Interviewer: The starting design is an antibody Fv against a tetratricopeptide repeat protein from Acidobacteriota.

Target: MATSRIDAFKQMLSGDPDNANVRFGLANEYLKAEQYQEAVEELERYLQLADDEGAAYGMLARALEQLGQRSRAREAYEQGITAAEAHNHPTMAGEYRMTLETEYED

Starting design: VH: QVQLVQSGAEVKKPGASVKVSCKASGYTFTDLSFNWMRQAPGQGLEWMGWIHQSIRSIKYADKFQGRVTFTLDTSISTAYMELSRLRSDDTAVYYCARRGDDDDKGLAYWGQGTLVTVSS VL: DVVMTQSPLSLPVTLGQPASISCRSSQSILNKNGYTFLHWYLQKPGQSPQLLIYKVSNRASGVPDRFSGSGSGTDFTLKISRVEAEDVGVYYCMQKLNGLRTFGQGTKLEIK

In silico complex, binder last:
């Protein structure tokens, strides 16, 4: 169950709080559980610890959209474009660009 | 406060090109995006397209595809619109505009307009 | 492309009386996120357009509360509860859908 996996990841973090992979895993479990605020917090911490190639920015943006925080979601999509292009992921960058072009003003 | 200041009026012959500038000031800059419109004498507003630095995207309205080019000089916060192969029906006031800093609020800031006259 | 049709195209109004301007889109302009990017602009004589109403019904900063917007789907309305001399000019609706913008033809408001 998502709650038991959440507890497992949280226990791992108590012993290793700056473990980027564990924070990313925990964020994924929060997203599955539709706990969007908790997912945002873990994704933001993960992004401070790792050189993400773009995917976590998209996860962050979508969680922020669920919370109605569209200004922050726009920023996350823009950062995702930058990261995806820097790591040669043009399809990912294109998806974020399309979202901003069609679902956001300007 | 955000201001958009455009270059001065131009008179051109058919077949020439024109390049209009739009300098932005008063921004908190993480985003350079601009929309371009024109308005023929006595006519309504017409959207020409947009350029969006932060997402590295340019879109031209179909009517202008192949004749218009948008560029940016981010070092001086200036957008440019170049229209080529000018015709007399390209005589218009050309405007730049952009959204406000708040999301989803339409085109809050407009330049003063640049009259381009194409005389045959 | 989405075609925006305004009516009337010419609107003479007596000072202090209400005015109403209609804007109809050729298709629904509701986007995937549930927003309707339908905006109203006023172009006063000799000036650049200025934003009045954004997203159907929200007044832009500094716009008097005598201006209101309403509508959904394909039918949108701008209302002025009491026309003042400073309201003279051409009113445009504009929409954005799928990254493309189109304007209505404009409605010229004059004091008669």
């Amino acid at each position: 169950m998502a709650t038991s996996r959440i507890d497992a990841f949280k226990q791992m973090l108590s012993g290793d709080p700056d473990n980027a992979n564990v924070r990313f895993g925990l964020a994924n479990e929060y997203l599955k559980a539709e706990q969007y605020q908790e997912a945002v917090e873990e994704l933001e911490r993960y992004l401070q610890l790792a050189d993400d190639e773009g995917a976590a920015y998209g996860m962050l943006a979508r969680a922020l959209e669920q919370l109605g925080q569209r200004s922050r979601a726009r920023e996350a999509y823009e950062q995702g474009i930058t990261a995806a292009e820097a790591h040669n992921h043009p399809t990912m960058a294109g998806e974020y660009r399309m979202t901003l072009e069609t679902e956001y003003e300007d | 406060q955000v201001q958009l200041v455009q270059s001065g009026a131009e008179v051109k012959k058919p077949g020439a090109s024109v390049k209009v500038s739009c300098k932005a000031s008063g921004y908190t800059f993480t985003d350079l995006s601009f929309n371009w419109m024109r308005q023929a004498p006595g006519q309504g507003l017409e959207w020409m397209g947009w350029i969006h630095q932060s997402i590295r995207s340019i879109k031209y309205a179909d009517k202008f595809q192949g004749r218009v080019t948008f560029t940016l000089d981010t070092s001086i916060s200036t957008a440019y619109m170049e229209l080529s192969r000018l015709r007399s029906d390209d005589t218009a006031v050309y405007y730049c505009a952009r959204r406000g800093d708040d999301d989803d609020k339409g085109l809050a800031y407009w330049g003063q307009g640049t009259l381009v006259t194409v005389s045959s | 492309d989405v075609v925006m049709t305004q009516s009337p195209l010419s609107l003479p109004v007596t000072l202090g009386q209400p005015a109403s301007i209609s804007c109809r889109s050729s298709q629904s302009i509701l986007n995937k996120n549930g927003y309707t990017f339908l905006h109203w602009y006023l172009q006063k004589p000799g000036q650049s357009p200025q934003l009045l109403i954004y997203k159907v019904s929200n007044r832009a900063s500094g716009v008097p509360d005598r201006f209101s917007g309403s509508g959904s789907g394909t039918d949108f309305t701008l209302k002025i509860s009491r026309v003042e001399a400073e309201d003279v000019g051409v009113y445009y609706c504009m929409q954005k859908l799928n990254g493309l913008r189109t304007f209505g033809q404009g409605t010229k408001l004059e004091i008669k």

How does it sit?

Designer: All structures and outcomes here are computed predictions, not measurements. Numbering is sequential along each chain; binder residues carry VH or VL, and the rest are the target's.

VH CDR-H2 lies against the helical surface bearing I81, R97, L100 and E101. Aspartates in VH CDR-H3 pair with R70 and R74, while VL meets the target's acidic end, E103 through D106.

Interviewer: What happens with VH S33A and VL R101Q?

Designer: VH S33 grazes D106, and VL R101 forms salt bridges with E105 and D106. The pair is predicted to be neutral, so the starting design remains the parent, the design to beat. The alanine rests against D106, while the glutamine makes no lasting contact. New packing may offset the lost bridges.

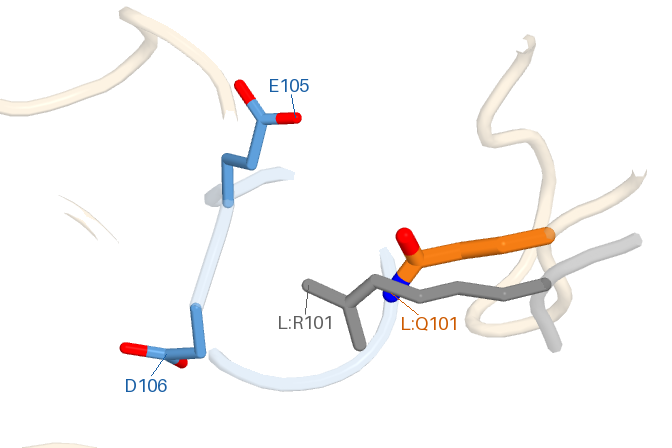
VL R101Q near E105 and D106, with the old side chain gray, the new one orange and target residues blue. Here and below, any dashes link polar atoms that lie close in one sampled model; the description keeps to bonds found in a majority of the models.

Interviewer: And VH R99E?

Designer: This CDR-H3 arginine lies against D106 and the like-charged R74. Predicted binding is far weaker, and no reliable pose emerges. Glutamate might seem a good partner for R74, but it probably brings too much negative charge near E105 and D106.

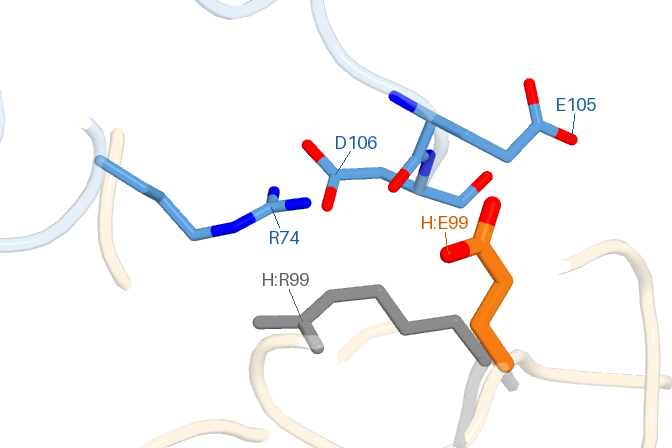
VH R99E with target R74, E105 and D106.

Interviewer: What if VH I55A accompanies VH R99E?

Designer: VH I55, in CDR-H2, nestles against I81, R97 and L100. This variant is also expected to be a much weaker binder than the parent, and its placement is uncertain. Alanine would offer less hydrophobic surface, but the glutamate alone could explain the loss.

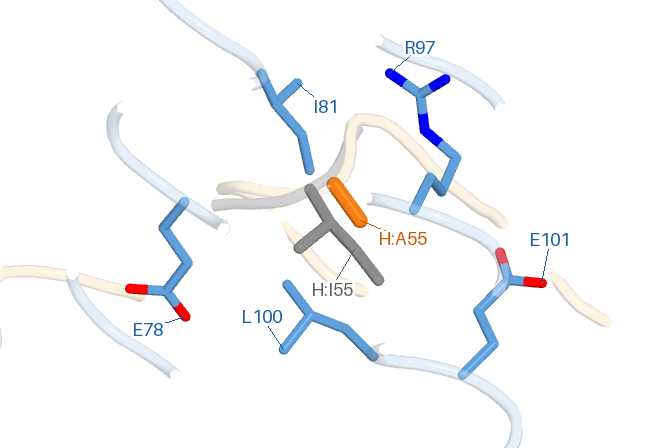
VH I55A, laid onto the parent's pose, near I81, R97 and L100.

Interviewer: How about VH R56N with VH G106D?

Designer: VH R56 forms a salt bridge with E85, and the backbone of VH G106 hydrogen-bonds to E105. Together the substitutions are predicted to be severely damaging, leaving no dependable pose. Removing a charge pair could hurt, as could placing an acid beside E105; their effects cannot be separated.

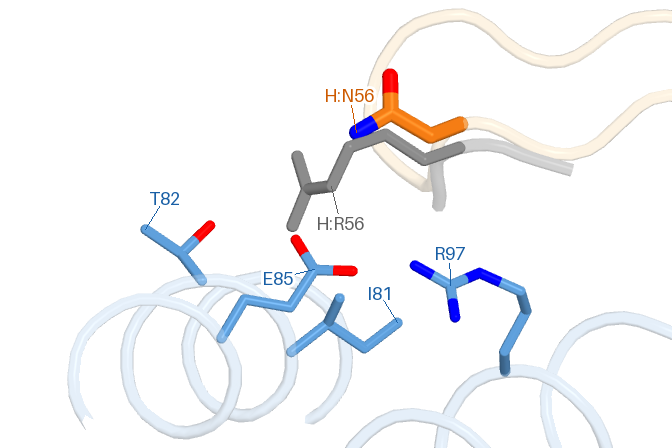
VH R56N with target I81, E85 and R97.

Interviewer: What does VL K96F do?

Designer: The lysine, in CDR-L3, hydrogen-bonds to the backbone of E101 and Y104. Predicted binding is far stronger, and this variant becomes the parent. Phenylalanine packs against T102, Y104 and E105, and VH R99 gains a salt bridge to D106, although VL N33 and VL F37 lose some packing. A broad nonpolar ring seems to fit this stretch despite the surrounding acids.

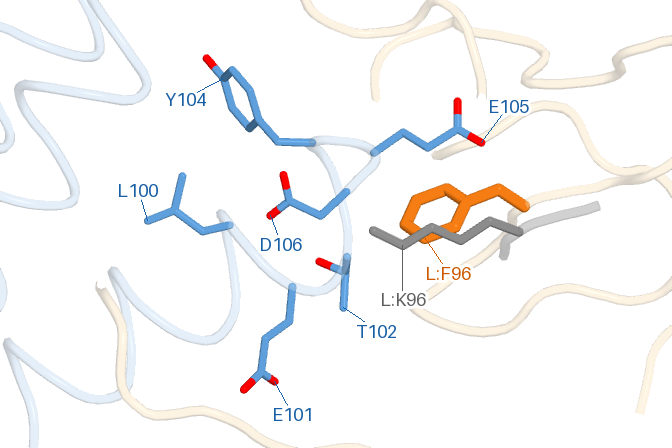
VL K96F with target E101, T102, Y104 and E105.

Interviewer: What about VH I55G with VH G106K?

Designer: The isoleucine covers the I81, R97 and L100 patch, and the glycine's backbone holds E105. The combination is predicted to be highly deleterious, with no trustworthy pose. Stripping away the isoleucine probably costs packing, and VH position 106 may lack room for a side chain of either charge, but neither idea is tested alone.

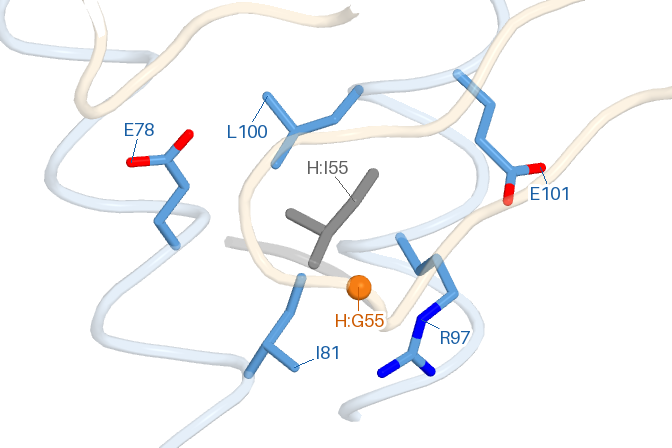
VH I55G, laid onto the parent's pose, near I81, R97 and L100.

Interviewer: And VH H52R with VL F96K?

Designer: VH H52 touches and hydrogen-bonds to D106, while VL F96 lies along T102, Y104 and E105. The variant is expected to be a weaker binder. The arginine reaches the backbone of L100 but sits near positive R74. The lysine regains its backbone bonds and pairs with D106, which loses its bridge to VH R99. Giving up the ring is the likely cost, leaving the arginine's own effect unclear.

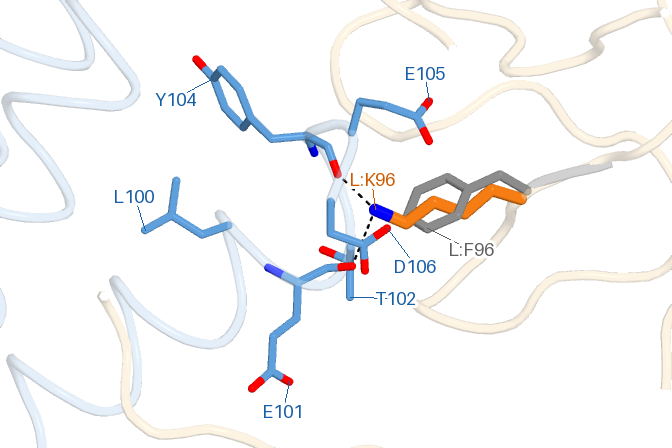
VL F96K with target E101, Y104, E105 and D106.

Interviewer: How does VL F37R fare?

Designer: In the parent, this CDR-L1 phenylalanine only brushes R70, E103 and E105. Predicted binding is weaker. Arginine bonds to the backbone of E103 and contacts E105, but it approaches R70, and the bond from VH G106 to E105 disappears. Repulsion and disturbed neighbors may outweigh the additions.

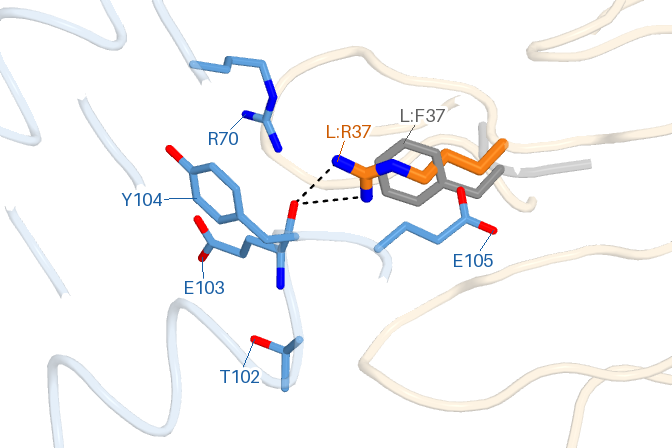
VL F37R with target R70, E103 and E105.

Interviewer: What about VH S57N?

Designer: This CDR-H2 serine sits against E101 and hydrogen-bonds to it. The substitution is predicted to be very damaging. Asparagine only skims R97 and E101, and VL F96 loses contact with T102. Both side chains are polar, so the site probably favors serine's compact shape.

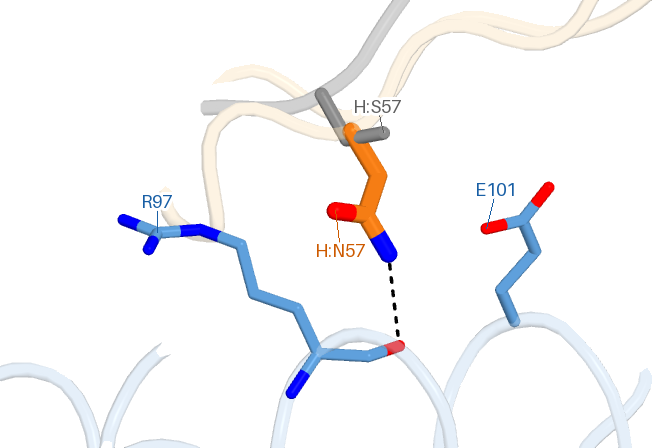
VH S57N with target R97 and E101.

Interviewer: And VH S33N with VH S54K?

Designer: VH S33, in CDR-H1, hardly reaches D106, while VH S54, in CDR-H2, hydrogen-bonds to E78. The pair is predicted to be advantageous, and both enter the parent. Asparagine now hydrogen-bonds to D106, and lysine lies against E78, forming a salt bridge. Longer side chains plausibly engage these acids better, though either substitution could supply the gain.

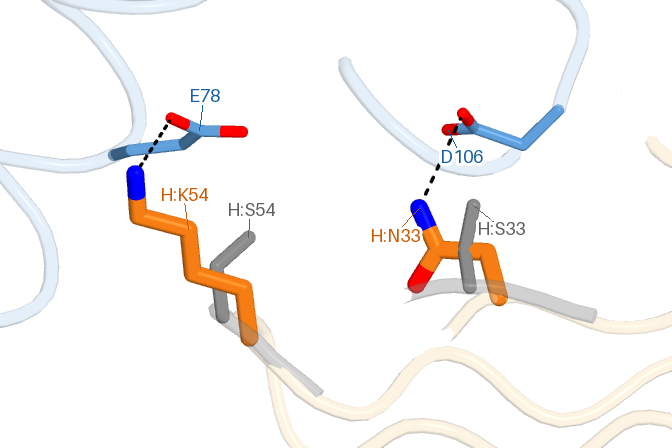
VH S54K and VH S33N with target E78 and D106.

Interviewer: What happens with VH D104V?

Designer: This CDR-H3 aspartate forms a salt bridge with R70. Replacing it is predicted to be deleterious. Valine scarcely meets R70, and neighboring VH D103 loses a hydrogen bond to S71. The charge pair likely helps position the loop.

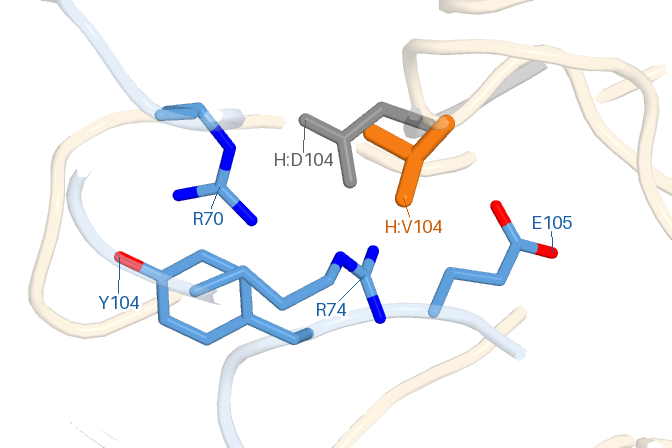
VH D104V with target R70, R74 and E105.

Interviewer: How about VH N33L with VH S57N?

Designer: The parent's residues hydrogen-bond to D106 and E101, respectively. Predicted binding is weaker. Leucine touches D106 but cannot hydrogen-bond through its side chain, and VH H52 loses its packing there. This time VH N57 keeps a bond to E101, while leaning on R97. Lost polar contact at D106, a poorer fit around E101, or both could be responsible.

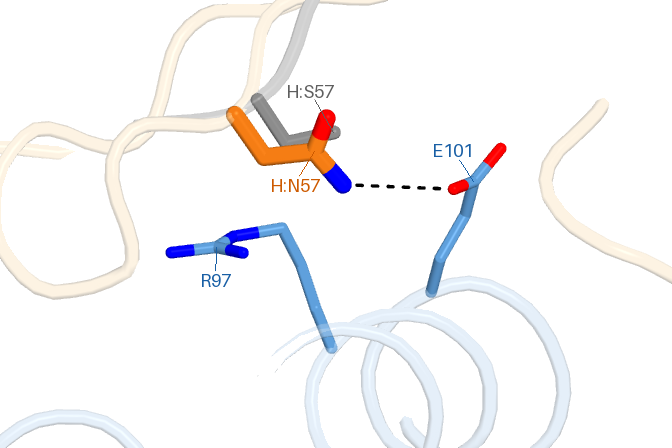
VH S57N beside target R97 and E101.

Interviewer: And VH I55V with VL F96Y?

Designer: The isoleucine contacts I81, R97 and L100, and the phenylalanine contacts Y104 and E105. This variant is expected to be a weaker binder. Valine keeps the backbone bond to R97 but packs only against I81. Tyrosine rests on E105 and D106 and bonds to the backbone of E101 and D106. Meanwhile VH W50 and VH S57 let go of E101. Even conservative changes apparently upset the fit, though the blame cannot be divided.

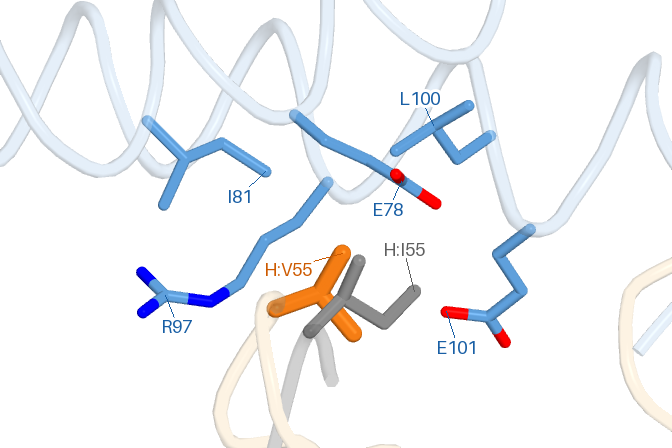
VH I55V with target I81, R97 and L100.

Interviewer: What does VL N33F do?

Designer: The asparagine, in CDR-L1, has only glancing contact with E65, R70 and E103. The substitution is predicted to be tolerated, with no clear gain, so the parent stays. The ring settles against E65 and E103, but that extra contact seems to be worth little.

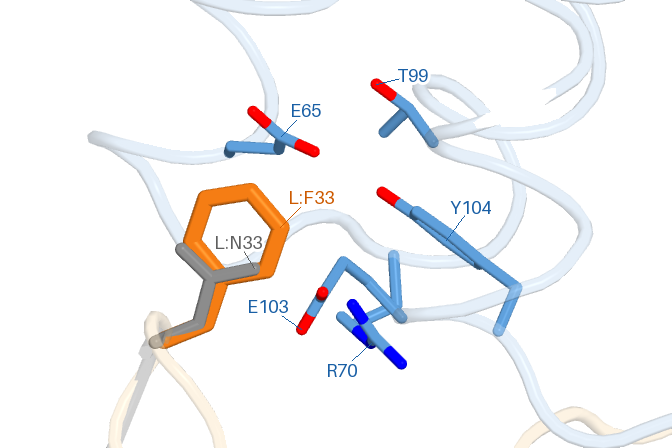
VL N33F with target E65, R70 and E103.

Interviewer: What about VH D104N with VL N98T?

Designer: VH D104 pairs with R70, while VL N98, in CDR-L3, grazes T102 and E103. Predicted binding is weaker. Neither new residue makes much contact, and VH D103 again loses its bond to S71. Asparagine keeps roughly aspartate's shape without its charge, so, alongside the valine variant, this points to the charge, although the threonine may contribute.

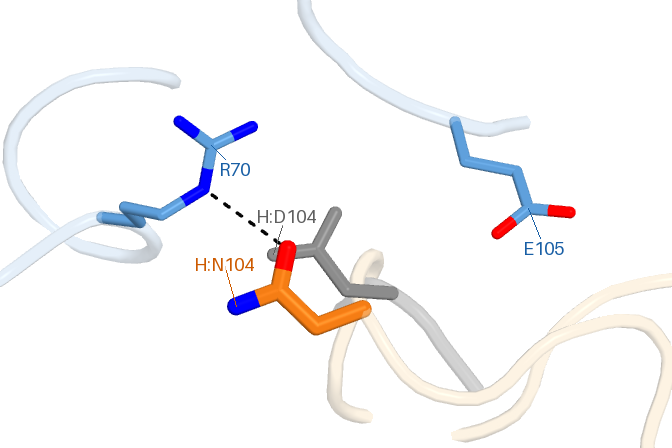
VH D104N with target R70 and E105.

Interviewer: And VL F96I?

Designer: The ring rests against Y104 and E105. The substitution is predicted to be damaging. Isoleucine retains only E105, and VL R101 loses its packing and salt bridge with that residue. Hydrophobicity alone seems insufficient; the ring's reach and flat face probably matter.

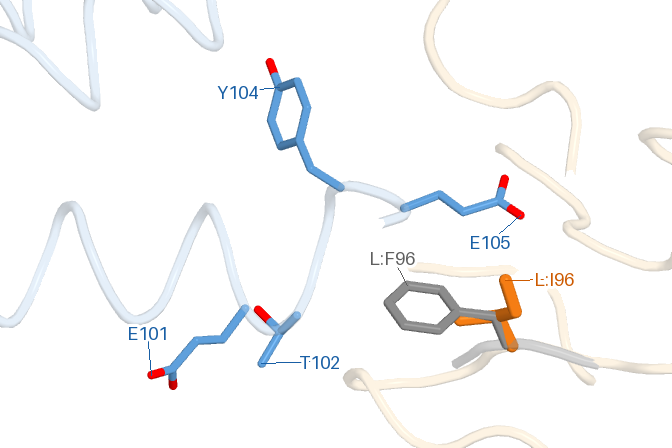
VL F96I with target T102, Y104 and E105.

Interviewer: How about VH H52K with VL N33F?

Designer: The histidine lies against D106, and the asparagine skims E65, R70 and E103. The pair is predicted to be beneficial and becomes the parent. Lysine forms a salt bridge with D106 and hydrogen-bonds to the backbone of L100 and Y104, while the ring meets E65 and E103. VH K54 loses its bridge to E78 but stays in contact. Since VL N33F alone is neutral, VH H52K likely drives the gain, its amino group serving both an acid and backbone carbonyls.

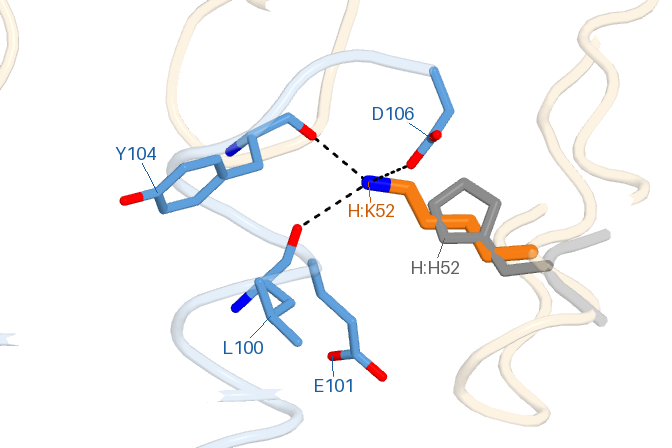
VH H52K with target L100, Y104 and D106.

Interviewer: Which design comes out best overall?

Designer: That variant, which carries VH S33N, VH H52K, VH S54K, VL N33F and VL K96F. Its predicted binding is far stronger than the starting design's, and its interface is modelled with confidence.

Best design: VH: QVQLVQSGAEVKKPGASVKVSCKASGYTFTDLNFNWMRQAPGQGLEWMGWIKQKIRSIKYADKFQGRVTFTLDTSISTAYMELSRLRSDDTAVYYCARRGDDDDKGLAYWGQGTLVTVSS VL: DVVMTQSPLSLPVTLGQPASISCRSSQSILNKFGYTFLHWYLQKPGQSPQLLIYKVSNRASGVPDRFSGSGSGTDFTLKISRVEAEDVGVYYCMQFLNGLRTFGQGTKLEIK

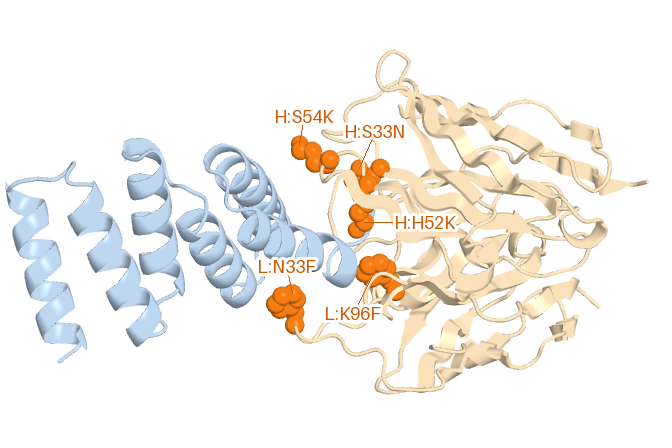
The whole complex, with the target pale blue, the binder pale orange and side chains that differ from the start as orange spheres.

Interviewer: So what does this target want from a binder?

Designer: The predictions favor a close hold on its acidic end. That means phenylalanine at VL 96 along T102 through E105, and hydrogen-bond donors and positive charges around D106, supplied by VH N33, VH K52 and VH R99. On the helices, they favor aspartates at VH 103 and VH 104 facing R74 and R70, and a small serine at VH 57 beside E101. Less certainly, because these change only in pairs, they favor a bulky hydrophobic isoleucine at VH 55, glycine at VH 106, and basic residues at VH 54 and VH 56 facing E78 and E85.

They disfavor an acid at VH 99, arginine at VL 37, an uncharged residue at VH 104, asparagine at VH 57, and lysine or isoleucine at VL 96. Charge should suit the immediate neighbors, and a new contact should leave the existing fit largely intact.